# Substitutions in a minibinder against a Bacteroides DUF2867 protein

The target was a DUF2867 domain-containing protein from Bacteroides.

Target sequence: MKEESLLHFDNSDYDYIDSYKYTIIDKKNRIDIPEIVKAFAKPGPKWFEGLFSLRNKIASLFKLKTPAMVVKKEDNGSNKYEVGTQAGIFKVYGKTATEIILGEDDKHLDLRISLLLEQSKYNENEKKITVTTIVKLNNKIGKYYFFIIKPFHRTIVPLILKRNFKQLESEINA

Starting binder sequence: SAEILAEMLAENRDEILEITGDEELAEAYIELLREILTGKSKDAEERLEDILRRMPEANRPIIAATFEFYRELAKVLKDQ

All structures and binding outcomes described here were predicted by computer, and none was measured.

Step 1. We begin with p.Leu9Ile/p.Ile19Leu, both in the binder's first helix. Leu9 had only grazed target Phe147, while Ile19 lay against target Tyr144. Predicted binding was stronger, and this became the working design. Ile9 made no lasting target contact, but Leu19 reached both Tyr144 and Phe147. Leucine may have fitted these rings better, although neither substitution was tested alone.

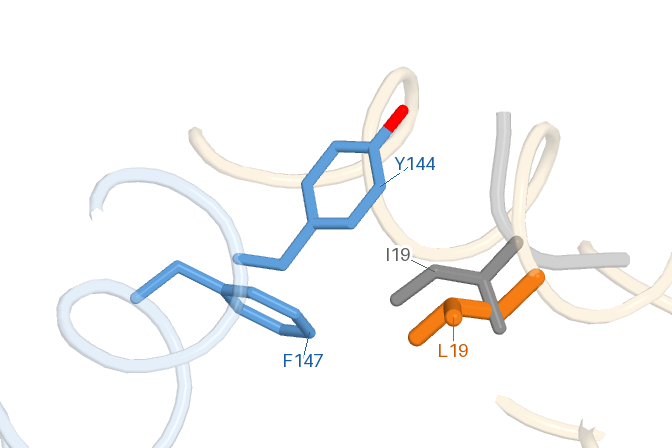
The binder's p.Ile19Leu beside target Tyr144 and Phe147, with the old side chain gray, the new one orange and target residues blue. In every panel, a dashed line is a polar contact in that particular model; the discussion ignores those that don't recur across predictions.

Step 2. Next came p.Leu19Phe/p.Leu77Tyr. Leu19 had touched target Tyr144 and Phe147, and Leu77, in the binder's fourth helix, target Thr155 and Ile156. The pair made predicted binding much weaker and was dropped. Phe19 kept its partners, whereas Tyr77 hydrogen-bonded to the Thr155 backbone but left Ile156. Binder Tyr70 also lost its hydrogen bond to the backbone of target Ile148, so the larger ring at 77 may have unseated the helix.

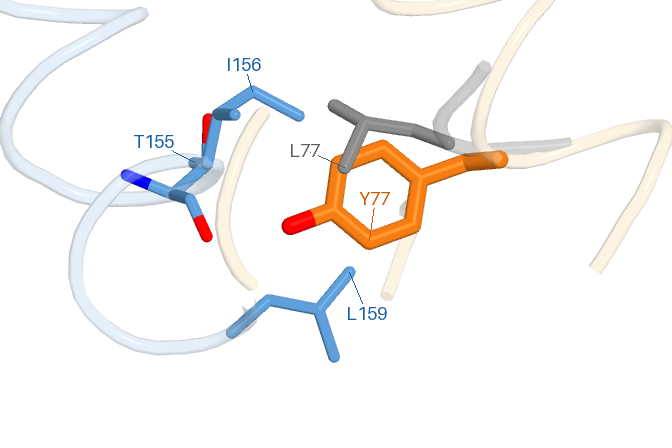
The binder's p.Leu77Tyr with target Thr155, Ile156 and Leu159.

Step 3. In p.Glu15Phe/p.Phe69Trp, the glutamate had formed a salt bridge with target Lys143 and touched Tyr144 and Phe147. The phenylalanine had nestled among target Leu51, Leu54, Arg55, Ile58, Ile148, Ile149 and Phe152. Predicted binding hardly moved, and the working design stayed. Trp69 kept those neighbors and hydrogen-bonded to the Ile148 backbone, while Phe15 gave up the salt bridge and met target Phe62, Tyr144 and Ile148. Gains and losses may have cancelled.

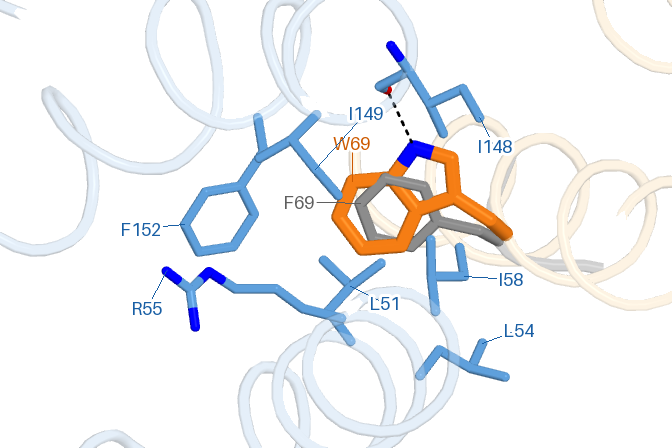
The binder's p.Phe69Trp among target Leu51, Leu54, Arg55, Ile58, Ile148, Ile149 and Phe152.

Step 4. With p.Ser1Glu/p.Leu19Ala, we changed the N-terminal serine, which had no stable target partner, and the leucine against target Tyr144 and Phe147. Predicted binding was about the same, and neither substitution was kept. Glu1 merely brushed target Thr155, and Ala19 lost both rings. Those contacts therefore seemed dispensable, a reason not to credit Leu19 alone for step 1.

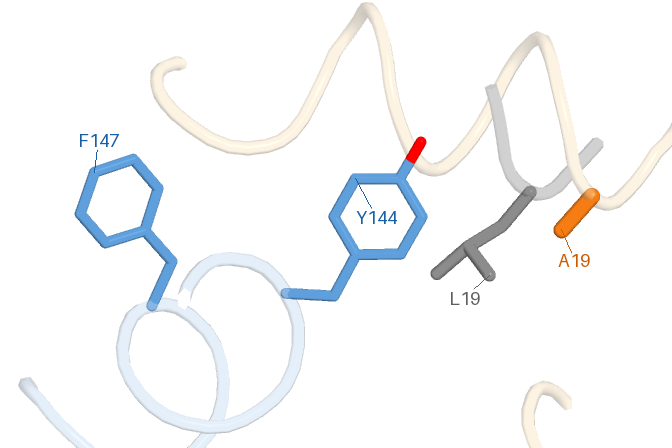
The binder's p.Leu19Ala with target Tyr144 and Phe147.

Step 5. Then came p.Leu5Phe/p.Glu11Asp, in the first helix. Leu5 had rested on target Pro151 and Thr155, and Glu11 had paired with target Lys150. The model gave weaker binding, so we set the pair aside. Asp11 kept the salt bridge, but Phe5 found no lasting contact, and binder Met8 left target Lys150 and Arg154. Lost packing seemed a likelier cause than the shorter acid.

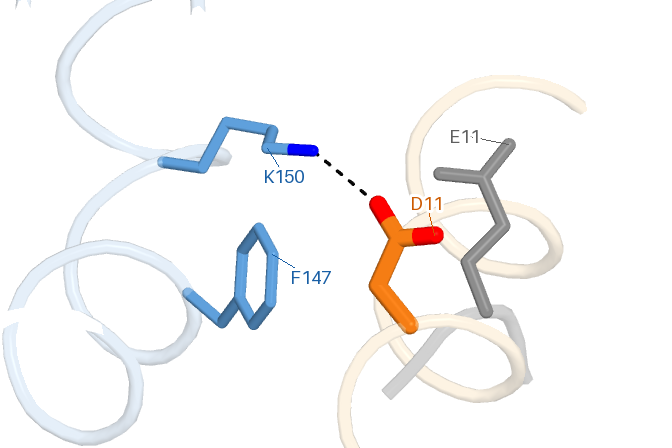
The binder's p.Glu11Asp with target Phe147 and Lys150.

Step 6. The substitutions p.Ile62Tyr/p.Glu72Phe put rings into the fourth helix, where Ile62 had touched target Leu61 and Phe62, and Glu72 target Leu51 and Leu54. Predicted binding weakened, and the working design stood. Tyr62 traded Leu61 for target Tyr144 and Ile148, and Phe72 added target Gly50. Binder Ile16 and Leu19 both left target Phe147, so the extra bulk may have disturbed the fit.

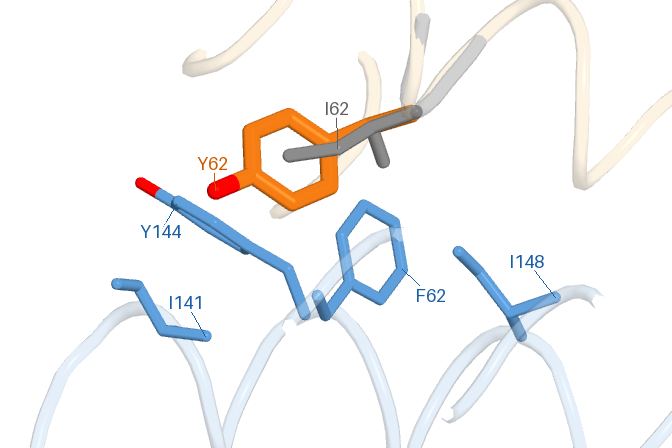
The binder's p.Ile62Tyr with target Phe62, Ile141, Tyr144 and Ile148, the old binder laid onto the new pose.

Step 7. In p.Glu11Gln/p.Leu73Phe, the glutamate had bridged to target Lys150, and the leucine had sat against target Leu51, Pro151 and Ile156. Weaker binding was predicted, and both were discarded. Uncharged Gln11 lost the salt bridge and lay on target Phe147. Phe73 added target Phe152, but binder Leu77 came away from Thr155 and Ile156. Either the missing charge or crowding by the ring could have been responsible.

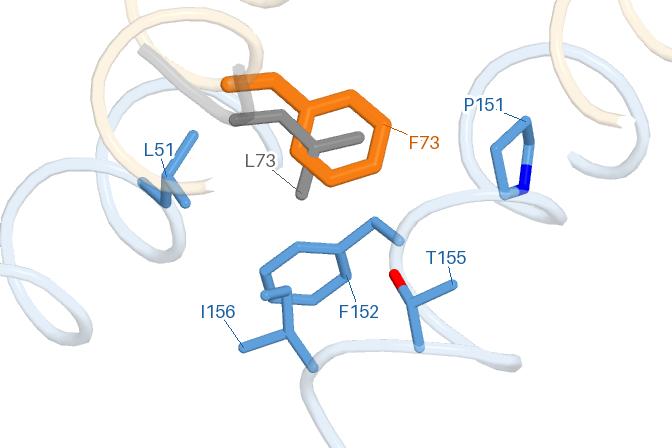
The binder's p.Leu73Phe with target Leu51, Pro151, Phe152, Thr155 and Ile156.

Step 8. We then made p.Ile16Ala/p.Ala65Leu. Ile16, in the first helix, had touched target Phe147, while Ala65, in the fourth, had scarcely reached target Ile58 and Leu61. Predicted binding came out stronger, and this became the working design. Ala16 had no steady target contact, but Leu65 settled against Lys57, Ile58 and Leu61. Covering that largely nonpolar patch plausibly helped, although its effect was not separated from that of Ala16.

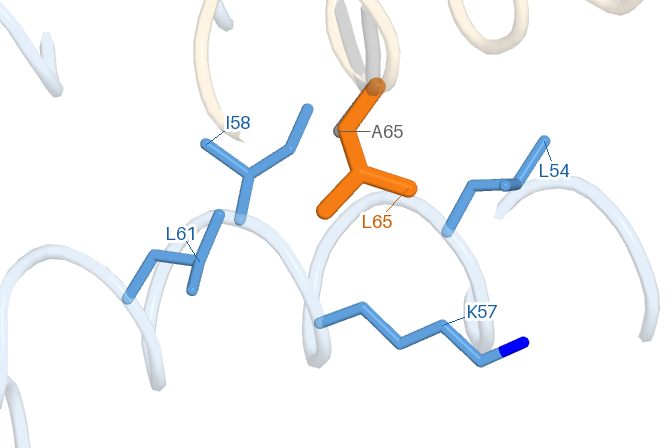
The binder's p.Ala65Leu with target Leu54, Lys57, Ile58 and Leu61.

Step 9. Both side chains shrank in p.Ile62Val/p.Thr66Ser. Ile62 had contacted target Leu61 and Phe62, and Thr66 target Ile148. There was little change in predicted binding, and we kept the working design. Val62 now met target Tyr144, Phe147 and Ile148, and Ser66 touched Phe147 as well as Ile148. Small residues here apparently let the binder find a comparable fit.

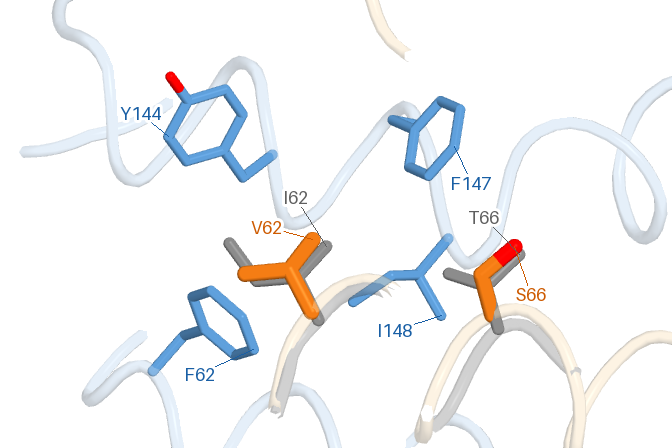
The binder's p.Ile62Val/p.Thr66Ser with target Phe62, Tyr144, Phe147 and Ile148, the old binder laid onto the new pose.

Step 10. The pair p.Tyr70Ser/p.Leu73Lys altered the middle of the fourth helix. Tyr70 had hydrogen-bonded to the backbone of target Ile148 and leaned on Ile148 and Pro151. Leu73 had contacted target Leu51, Pro151, Phe152 and Ile156. Predicted binding was far weaker, and the variant was dropped. The binder could not be placed reliably, so its new contacts were unknown. Removing a ring and putting a charge against nonpolar surface could both have been costly.

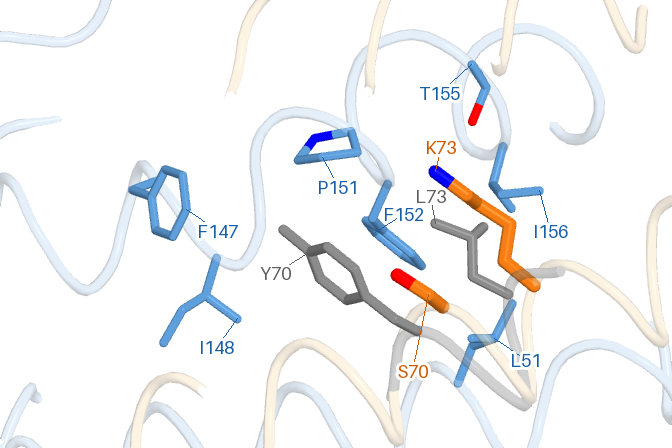
The binder's p.Tyr70Ser/p.Leu73Lys with target residues including Leu51, Ile148, Pro151, Phe152 and Ile156.

Step 11. For p.Thr66Ser/p.Val76Glu, the original partners were target Ile148 for the threonine and target Trp47, Leu51 and Ile156 for the valine. Computed binding became much weaker, leaving the working design in place. Ser66 still touched Ile148, but Glu76 kept only Leu51. Since Ser66 had been tolerated in step 9, suspicion fell on the carboxylate, which was poorly suited to these hydrophobic neighbors.

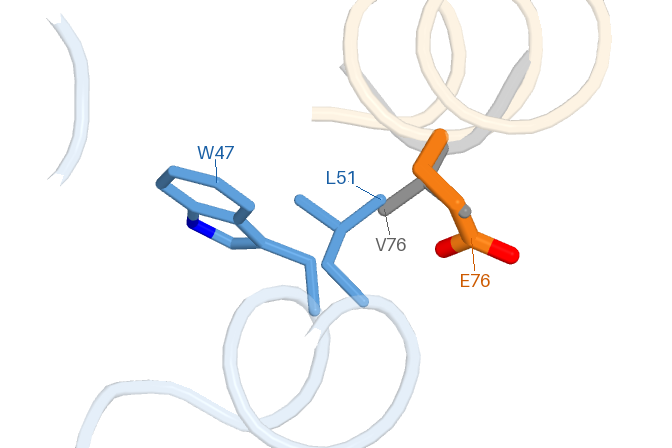
The binder's p.Val76Glu with target Trp47 and Leu51, the old binder laid onto the new pose.

Step 12. Next was p.Glu72Asp/p.Val76Glu. Glu72 had lain along target Leu51 and Leu54, and Val76 against target Trp47, Leu51 and Ile156. This variant had weaker predicted binding and was not kept. The pose shifted, and neither new residue held a target contact. Aspartate probably lacked the reach that let glutamate lie on the leucines, and Glu76 again appeared a poor match.

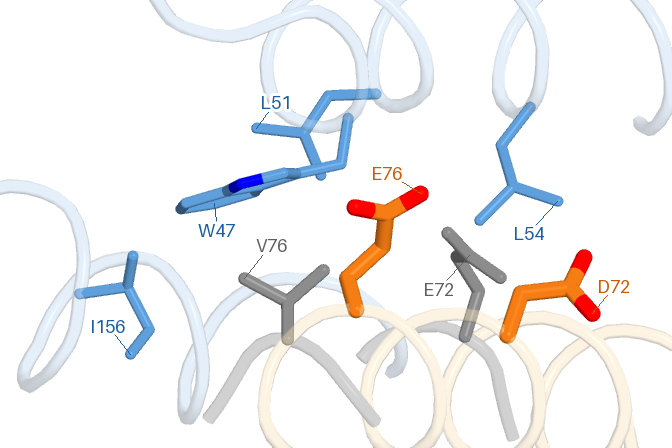
The binder's p.Glu72Asp/p.Val76Glu with target Trp47, Leu51, Leu54 and Ile156.

Step 13. In p.Tyr70Val/p.Glu72Asp, we replaced the tyrosine that touched target Pro151 and hydrogen-bonded to Ile148, along with the glutamate on target Leu51 and Leu54. The prediction was for much weaker binding, and the pair was rejected. Val70 retained only Pro151, and Asp72 only Leu54. Together with step 10, this suggested that the tyrosine's ring and hydroxyl mattered, though it was never replaced alone.

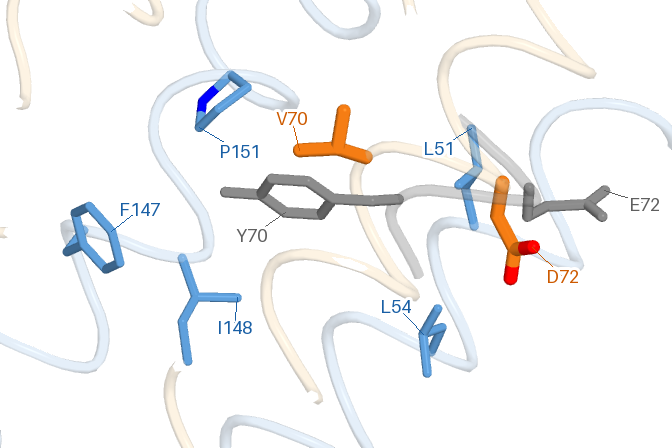
The binder's p.Tyr70Val/p.Glu72Asp with target Leu51, Leu54, Phe147, Ile148 and Pro151.

Step 14. We turned to p.Asn12Gln/p.Phe69Val. Asn12, in the first helix, had touched target Phe147 and hydrogen-bonded to its backbone. Phe69 had occupied the space among target Leu51, Leu54, Arg55, Ile58, Ile149 and Phe152. Predicted binding was weaker, so the working design remained. Gln12 stayed on Phe147 without the hydrogen bond, and Val69 reached only Leu54, probably leaving the pocket underfilled.

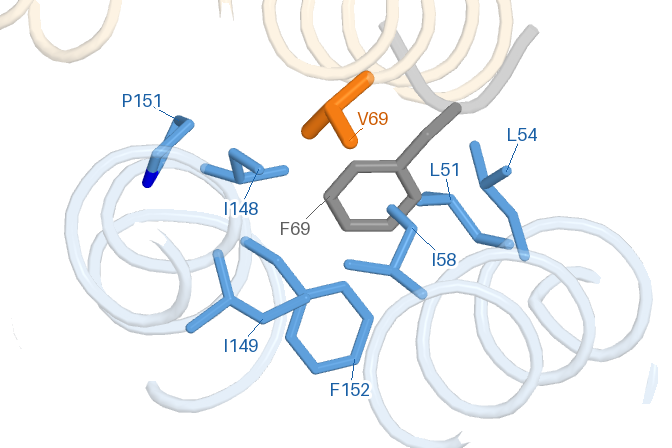
The binder's p.Phe69Val with target residues including Leu51, Leu54, Ile58, Ile149 and Phe152.

Step 15. The substitutions p.Pro61Met/p.Glu68Ile lay at the interface's edge, where Pro61 had just brushed target Leu61, and Glu68 target Leu54. Modelled binding grew weaker, and neither was retained. Met61 had no lasting target partner, and Ile68 still only grazed Leu54. These contacts did not explain the result, although proline may have helped shape the start of the fourth helix.

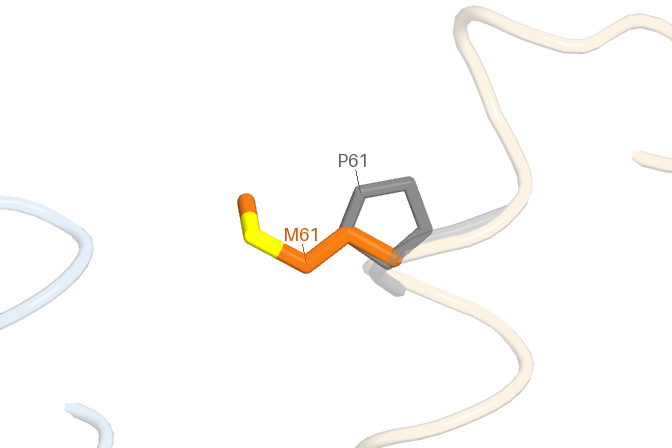
The binder's p.Pro61Met, the old binder laid onto the new pose, with no target residue near enough to draw.

Step 16. With p.Glu18Ile/p.Thr66Trp, we changed residues that had rested on target Tyr144 and Ile148, respectively. Far weaker binding was predicted, and we discarded the pair. No dependable pose emerged from which to read contacts. Position 66 had accepted threonine and serine, so tryptophan may simply have been too large, though Ile18 could have contributed.

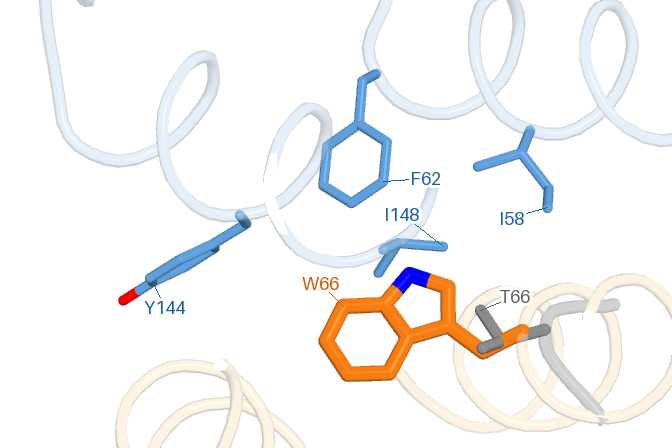
The binder's p.Thr66Trp with target Ile58, Phe62, Tyr144 and Ile148, the variant laid onto the earlier design's pose.

Step 17. In p.Leu65Asp/p.Phe69Tyr, the leucine had covered target Lys57, Ile58 and Leu61, and the phenylalanine had filled the pocket between target Leu51 and Ile149. Predicted binding turned much weaker, and the working design stayed. Asp65 formed a salt bridge with Lys57 but left Ile58, while Tyr69 kept the pocket contacts and added Ile148. The salt bridge apparently could not repay the cost of polar groups against nonpolar surface.

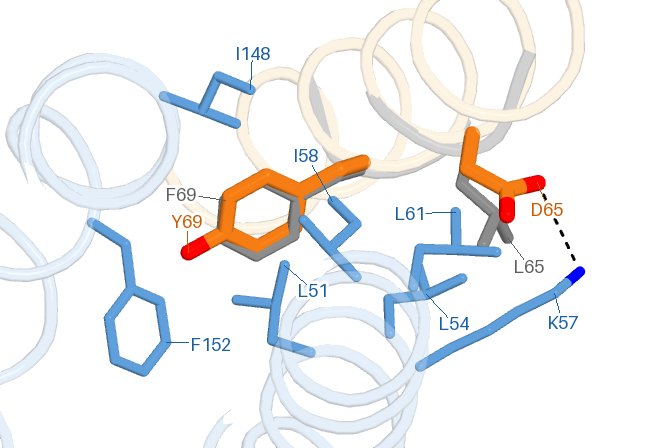
The binder's p.Leu65Asp/p.Phe69Tyr with target Leu51, Leu54, Lys57, Ile58, Leu61, Ile148 and Phe152.

Step 18. The pair p.Pro61Val/p.Phe69Trp replaced the proline skimming target Leu61 and the phenylalanine in the same target pocket. Computed binding was far weaker, and the variant was dropped. Val61 held no target contact. Trp69 kept the pocket and added Ile148, but binder Leu65 left target Lys57, and binder Thr66 left Ile148. Tryptophan had been tolerated in step 3, so losing the proline, or crowding beside the newer Leu65, offered possible explanations.

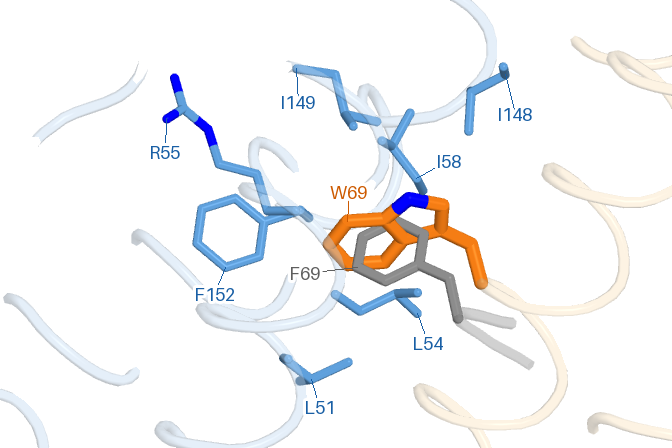
The binder's p.Phe69Trp among target Leu51, Leu54, Arg55, Ile58, Ile148, Ile149 and Phe152.

The best design overall came from step 8. It carried p.Leu9Ile/p.Ile16Ala/p.Ile19Leu/p.Ala65Leu, with a confidently modelled interface and stronger predicted binding than the starting binder.

Final binder sequence: SAEILAEMIAENRDEALELTGDEELAEAYIELLREILTGKSKDAEERLEDILRRMPEANRPIIALTFEFYRELAKVLKDQ

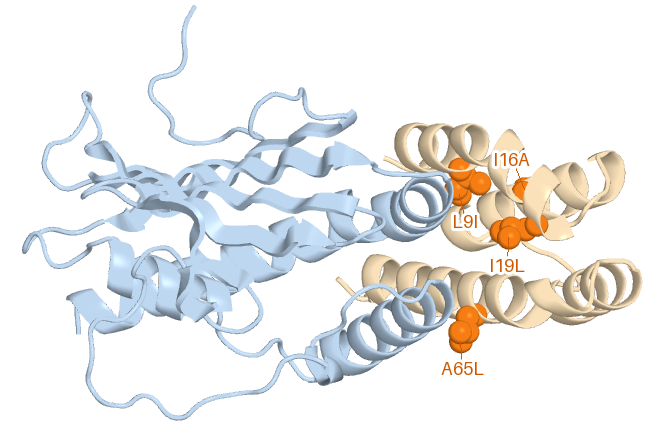
The whole final complex, with the target pale blue, the binder pale orange and side chains differing from the start as orange spheres.

Because substitutions came in pairs, the preferences at single positions remained inferences. The predictions favored a largely hydrophobic face on the binder's fourth helix. It had phenylalanine at 69 in the pocket around target Leu51, Ile58 and Phe152, and tyrosine at 70 to reach the backbone of target Ile148. Aliphatic side chains flanked them: Leu65 on target Ile58 and Leu61, Leu73 and Leu77 near target Ile156, and Val76 on target Trp47. The predictions also favored a small residue at 66, valine or isoleucine at 62, proline at 61 and the long glutamate at 72.

On the binder's first helix, the favored arrangement kept Leu5 and Met8 on target Pro151, an acid at 11 for target Lys150 and Asn12 on the backbone of target Phe147. Positions 16 and 19 did not appear to need large side chains. The predictions argued against charges at 65, 73 and 76, against shrinking 69 or 70, and against aromatic bulk at 5, 62, 66, 72, 73 and 77.